Designing a minibinder against GINS protein PSF1

The binder covers a mostly helical surface, with a short connecting loop, on the DNA replication complex GINS protein PSF1 from Xenopus laevis. This surface mixes hydrophobic, polar and charged side chains.

Target sequence: MFCEKAIELIRELQRASDGQLPAFNEDGIRQILEEMKALYEQNQADVNEAKTEGRSDLIPTIKFRHCCLLRNRRCIVAYLYDRLLRIRALRWEYGSVLPSALRFHMSTEEMDWFNQYKRSLATYMRSLGGEEGLDITQDMKPPKSLYIEVRCLRDYGEFEIDDGTTILLKKNSQHFLPRWKCEQLIRQGVLEHVLS

Starting binder, 85 residues: ARMLLLILSFLAQQITMLQEMIDALKEFRRDRRRRRRRRGRGRGSDRERREEREIEELLEAFERYRDELRIEFGITMKRYVRASA

This is the structural model for those sequences.
Amino acid sequence: MFCEKAIELIRELQRASDGQLPAFNEDGIRQILEEMKALYEQNQADVNEAKTEGRSDLIPTIKFRHCCLLRNRRCIVAYLYDRLLRIRALRWEYGSVLPSALRFHMSTEEMDWFNQYKRSLATYMRSLGGEEGLDITQDMKPPKSLYIEVRCLRDYGEFEIDDGTTILLKKNSQHFLPRWKCEQLIRQGVLEHVLS
Amino acid sequence: ARMLLLILSFLAQQITMLQEMIDALKEFRRDRRRRRRRRGRGRGSDRERREEREIEELLEAFERYRDELRIEFGITMKRYVRASA
Repeated sequence: MFCEKAIELIRELQRASDGQLPAFNEDGIRQILEEMKALYEQNQADVNEAKTEGRSDLIPTIKFRHCCLLRNRRCIVAYLYDRLLRIRALRWEYGSVLPSALRFHMSTEEMDWFNQYKRSLATYMRSLGGEEGLDITQDMKPPKSLYIEVRCLRDYGEFEIDDGTTILLKKNSQHFLPRWKCEQLIRQGVLEHVLS
Repeated sequence: ARMLLLILSFLAQQITMLQEMIDALKEFRRDRRRRRRRRGRGRGSDRERREEREIEELLEAFERYRDELRIEFGITMKRYVRASA
């Protein structure tokens, strides 16, 4: 069955959905990448055969494998992205230094990302509090202070929020969105801040 | 930095294989069109038109994905250069 390993990867993450970070599944990623490589090679062979032998009957099979390849890619991206969101939440829960147990669950790339995130957060906190800075994570306030509830006042179209995520802003739809992303649209009269 | 180099190598290989398939499909389409003209058929069959559309759709899907991989390669290359400097 195609994409079984990718589905398994997503299910692993869903089982741990309540703020836990399971160990990074390097073997699962590797197996999915090997499946993708095989799909590419089979497609390359079939494309060449279709060209050489004039076999247009191979095109539907090539298209199906391409869809499987795209599905595998989406699962890997979703896995990695969801883990980064969980790691981001850990900065707010545990502060700058993560327990060693959590660090053992993280890949080298995830740890590098976390360190970059820490620097960005420190810079932002300094900009809020002037020369001394302000540590908003020390107050144990929920991250929702960075997100606001907004209502769309008119159709706007697609709007990019986080790291390539796009939502459709339709009249009367409500969203929880990052404050810095909403400020320009609120000023323009596209969005309104729902009372807080 | 070593992981970024592996990712770049993987992306480059994928882009190259995909481009080769795109080129082959374009040649396949061209050869089919040439053979149809040579036969001098008074009417193209519904089967032949459907097959042509399927080839076109596959080419568009391959080109879209190739373009996505090229963007990812550029982003990853920038990260690699920064990590290596």

All structures and outcomes here are computed predictions that no measurement has verified. Each candidate changes the working design, the best binder so far, which is initially the starting sequence.

1. Does changing alanine 24 to tryptophan, phenylalanine 28 to tyrosine and leucine 58 to methionine damage the interface? Result: Yes, predicted binding suffers greatly. Originally, binder Ala24 and Phe28 lie by target Lys51, and binder Leu58 meets target Ile59, Ile62 and Lys63. The changed binder cannot be placed reliably, and no single change can be blamed.

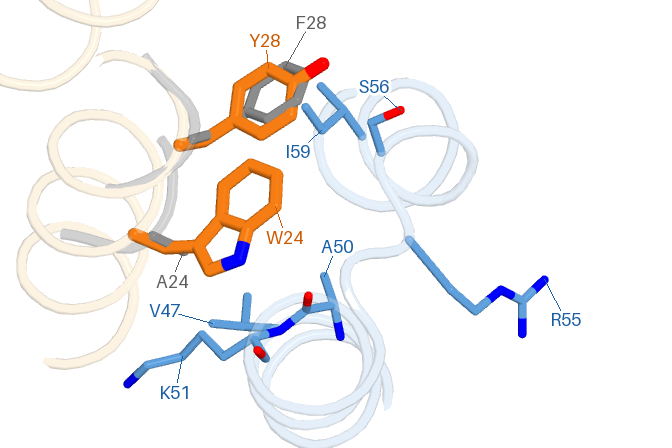
Alanine 24 to tryptophan and phenylalanine 28 to tyrosine near target Val47, Lys51 and Ser56 (blue), with old side chains (gray) overlaid on the new (orange). Here and below, any dashes link polar atoms that lie close in one sampled model; the description keeps to bonds found in a majority of the models.

2. Does changing glutamine 14 to tryptophan, methionine 17 to asparagine and glutamate 51 to glutamine weaken binding? Result: No, predicted binding looks unaffected. Binder Trp14 trades a hydrogen bond to target Tyr40 for contact with target Leu33 and Met36, while Asn17 loses most contact and Gln51 keeps its bond to target Ser56. Gains and losses may cancel, and the changes are dropped.

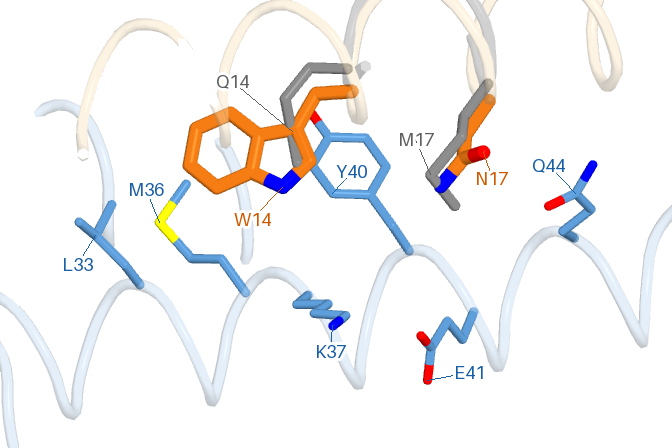
Glutamine 14 to tryptophan and methionine 17 to asparagine near target Leu33, Met36 and Tyr40.

3. Evaluate glutamate 51 to leucine: better binder, worse binder, or equivalent? Result: A worse binder, as modelled. This second-helix position gains contact with target Ile59 but loses its hydrogen bond to target Ser56, suggesting that a polar side chain suits it better.

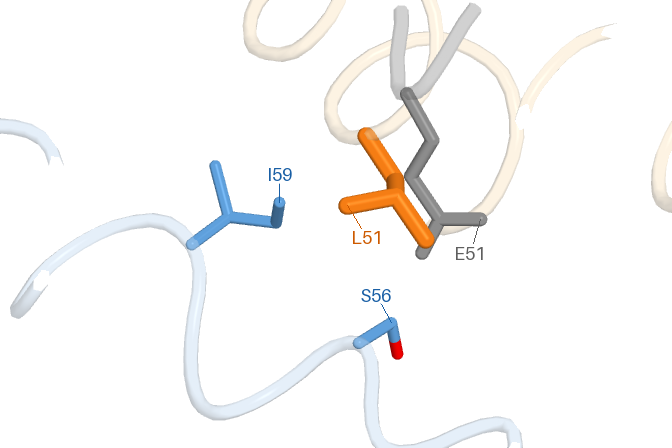
Glutamate 51 to leucine beside target Ser56 and Ile59.

4. Is binding lost on changing phenylalanine 28 to leucine? Result: Yes, predicted binding declines sharply. The first-helix ring rests against target Ala50, Lys51, Gly54 and Ser56, around the loop. With leucine, the binder's placement becomes uncertain, perhaps because this site needs a broad, flat side chain.

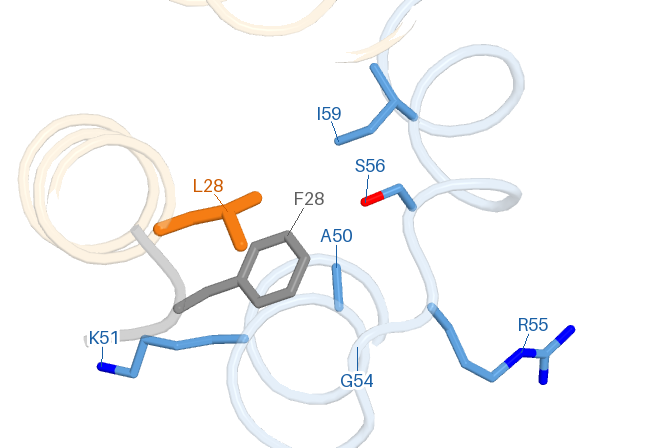
Phenylalanine 28 to leucine near target Ala50, Lys51, Gly54 and Ser56.

5. Is the methionine 21 to tryptophan version better than the working design? Result: No, it is predicted to be poorer. Both side chains touch target Tyr40, Asn43, Gln44 and Val47, and tryptophan adds a hydrogen bond to Gln44. However, binder Glu20 loses its own bond there and binder Leu25 leaves target Val47, so the bulk may displace its neighbors.

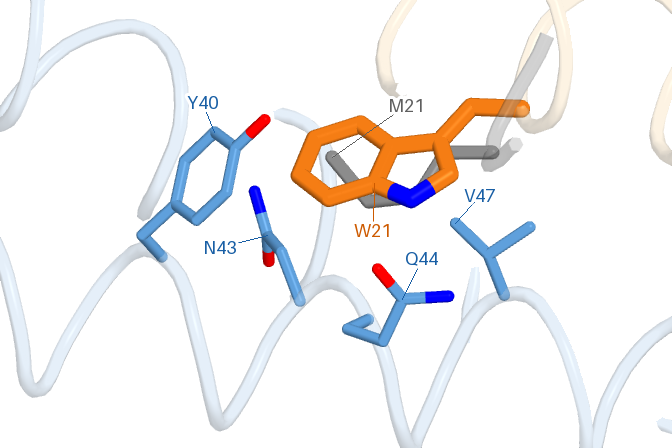
Methionine 21 to tryptophan among target Tyr40, Asn43, Gln44 and Val47.

6. Does changing tyrosine 65 to histidine damage the interface? Result: No, it likely benefits binding. Tyrosine, on the second helix, lies against target His66, Leu69, Leu70 and Arg73. Histidine retains the His66 and Leu70 contacts and hydrogen-bonds to target Tyr40, which may explain the smaller ring's advantage. His65 joins the working design.

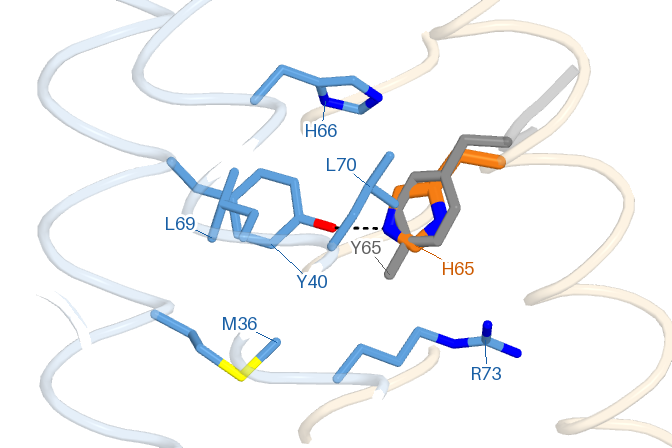
Tyrosine 65 to histidine near target Tyr40, His66 and Leu70.

7. Does changing phenylalanine 10 to tryptophan, phenylalanine 28 to tyrosine and arginine 35 to glutamate weaken binding? Result: Yes, the predicted drop is large. Binder Trp10 keeps target Leu33 but loses Met36, binder Tyr28 adds a hydrogen bond to the target Ser56 backbone, and position 35 stays off the interface. The binder's N-terminus also loses contacts, but none of this clearly explains so large a drop.

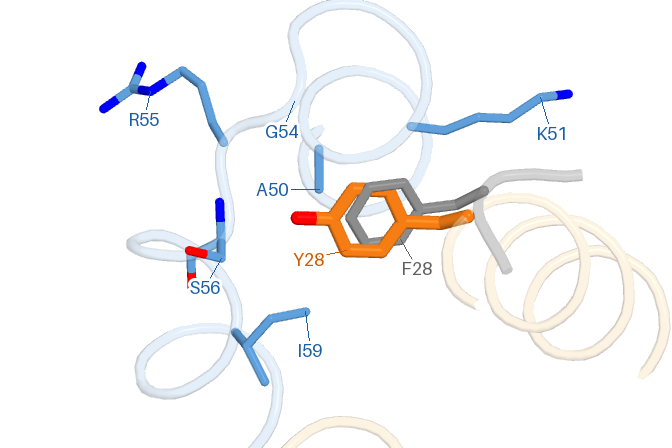
Phenylalanine 28 to tyrosine beside target Lys51, Gly54 and Ser56.

8. Evaluate glutamate 60 to alanine: better, worse, or equivalent? Result: Equivalent in predicted binding. The glutamate has no lasting target partner, and alanine only grazes target Asp163. Binder Arg64 gains a salt bridge to that aspartate without evident benefit, and the change is not kept.

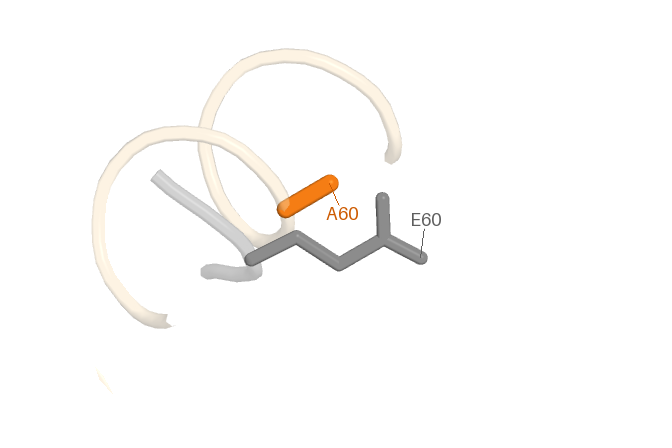
Glutamate 60 to alanine, with no target residue close enough to draw.

9. Is binding lost on changing phenylalanine 10 to tryptophan alone? Result: No, it is predicted to be preserved. Phenylalanine touches target Leu33 and Met36, whereas tryptophan finds no consistent partner. New contacts elsewhere, including a hydrogen bond from binder Arg32 to target Ser56, may compensate. The working design stands.

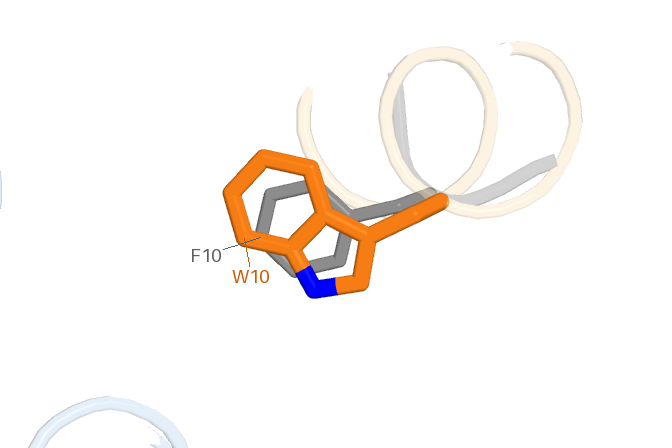
Phenylalanine 10 to tryptophan, with the old binder overlaid on the new pose and no target residue close enough to draw.

10. Is the version with phenylalanine 10 to tryptophan, glutamate 20 to asparagine and phenylalanine 28 to tyrosine better than the working design? Result: Yes, it is the better predicted binder. Binder Trp10 reaches target Lys37 and Tyr40 as well as Leu33 and Met36. Binder Asn20 gives up a hydrogen bond to target Gln44, while binder Tyr28 gains one to the target Ser56 backbone. All three changes are carried forward, though none can be credited alone.

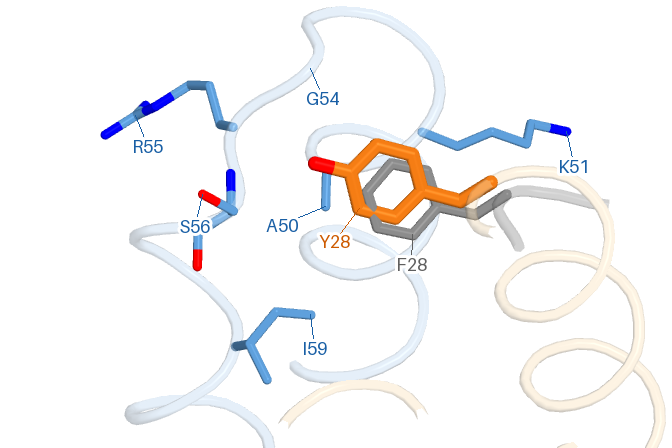
Phenylalanine 28 to tyrosine near target Ala50, Lys51 and Ser56.

11. Does changing asparagine 20 to glutamate, arginine 30 to aspartate and histidine 65 to tyrosine damage the interface? Result: Yes, binding is expected to suffer. Binder Glu20 restores the bond to target Gln44, and position 30 stays off the interface. Binder Tyr65 lacks histidine's bond to target Tyr40, and binder Trp10 leaves target Leu33, Met36 and Tyr40. These losses may matter, but the changes' effects cannot be separated.

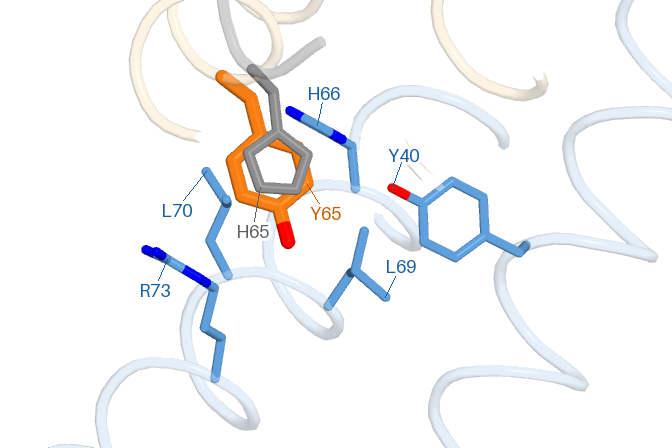
Histidine 65 to tyrosine near target Tyr40, His66 and Arg73.

12. Does changing methionine 17 to histidine weaken binding? Result: Yes, it is predicted to. Methionine lies along target Tyr40 and Glu41, while histidine touches Tyr40 and hydrogen-bonds to target Gln44. Target Tyr40 loses its contact with binder Trp10 and its bond to binder Gln14, suggesting that the polar ring unsettles this cluster.

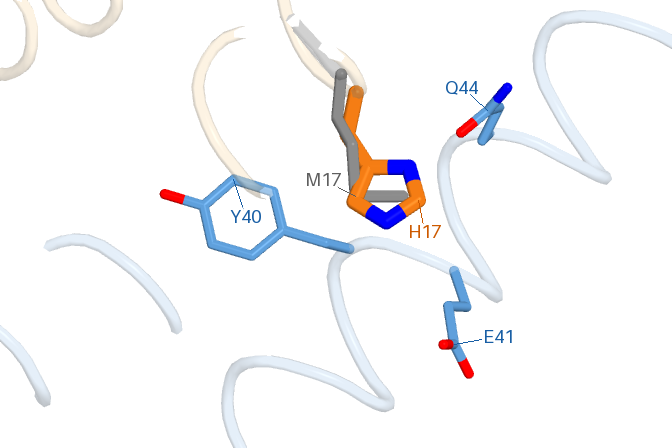
Methionine 17 to histidine beside target Tyr40, Glu41 and Gln44.

13. Evaluate glutamine 13 to methionine: better, worse, or equivalent? Result: A slightly better binder, as modelled. The first-helix glutamine brushes target Lys37, and methionine makes no lasting contact. Target Tyr40 loses its contact with binder Trp10 and its bond to binder His65, so the contacts do not explain the gain. Met13 is kept.

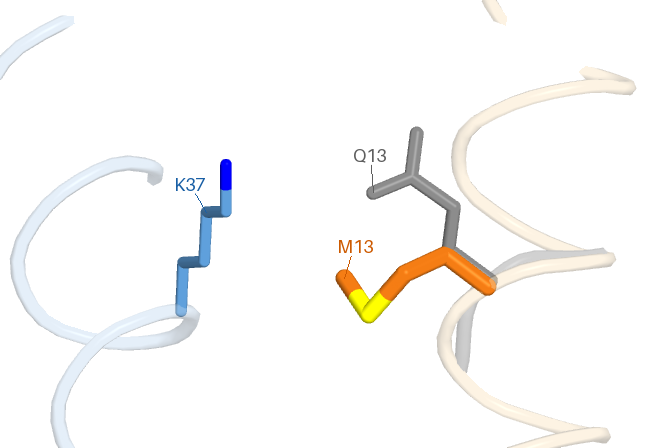
Glutamine 13 to methionine near target Lys37.

14. Is binding lost on changing threonine 76 to valine? Result: No, it is expected to hold. Neither side chain engages the target from this second-helix position. Binder Arg64 gains contacts with target Asp163 and Gly164 without evident benefit, and threonine stays.

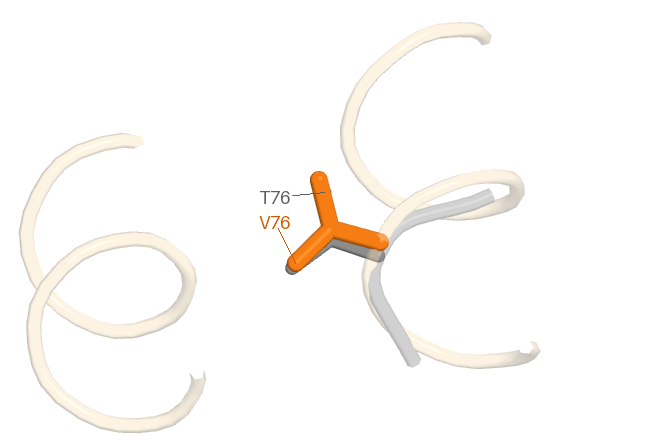
Threonine 76 to valine, with no target residue close enough to draw.

15. Is the version with methionine 17 to phenylalanine, aspartate 23 to asparagine and glutamate 54 to glutamine better than the working design? Result: No, they are predicted to be on par. Like methionine, binder Phe17 covers target Tyr40, Glu41 and Gln44, suggesting that either hydrophobic side chain fits. Binder position 23 stays off the interface, and 54 still only skims target Ile59 and Pro60. The changes are not kept.

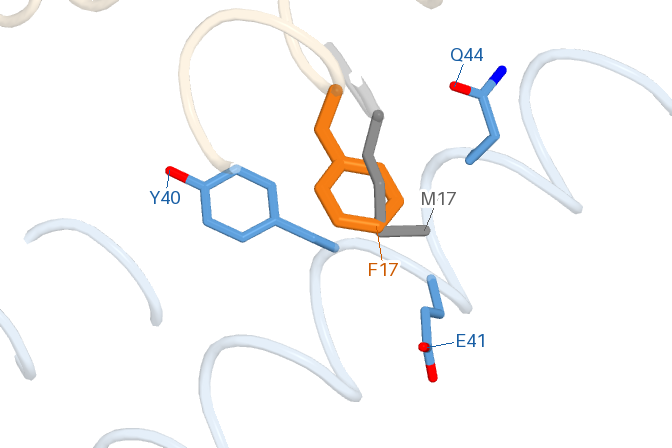
Methionine 17 to phenylalanine beside target Tyr40, Glu41 and Gln44.

The best design overall is candidate 13, predicted to bind far better than the start. It carries phenylalanine 10 to tryptophan, glutamine 13 to methionine, glutamate 20 to asparagine, phenylalanine 28 to tyrosine and tyrosine 65 to histidine.

Final sequence: ARMLLLILSWLAMQITMLQNMIDALKEYRRDRRRRRRRRGRGRGSDRERREEREIEELLEAFERHRDELRIEFGITMKRYVRASA

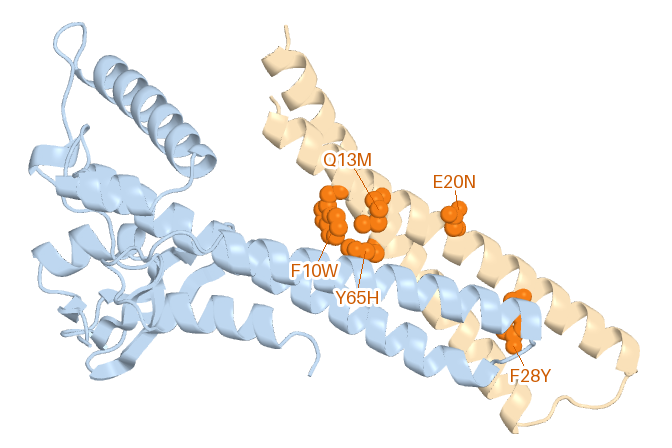
The final complex, with the target pale blue, the binder pale orange and side chains that differ from the start as orange spheres.

On the binder's first helix, the predictions favor an aromatic ring at 28 against the target loop, and hydrophobic side chains at 17 and 21 along target Tyr40 to Val47. Binder Trp10 and Tyr28 depend on context: the pair does well with Asn20 and poorly with Glu20 and Glu35.

On the second helix, they favor histidine at 65 by target His66 and Leu70, and a hydrogen-bonding side chain at 51 for target Ser56. Binder Ile55, Leu58 and Phe62 cover target Ile59, Ile62 and His66. Binder Glu27, Glu57 and Glu72 form salt bridges with target Lys51, Lys63 and Arg73, though their value is untested.

The predictions disfavor leucine at binder position 28 or 51, tryptophan at 21 and histidine at 17, and show little to gain from the peripheral changes at 60 and 76.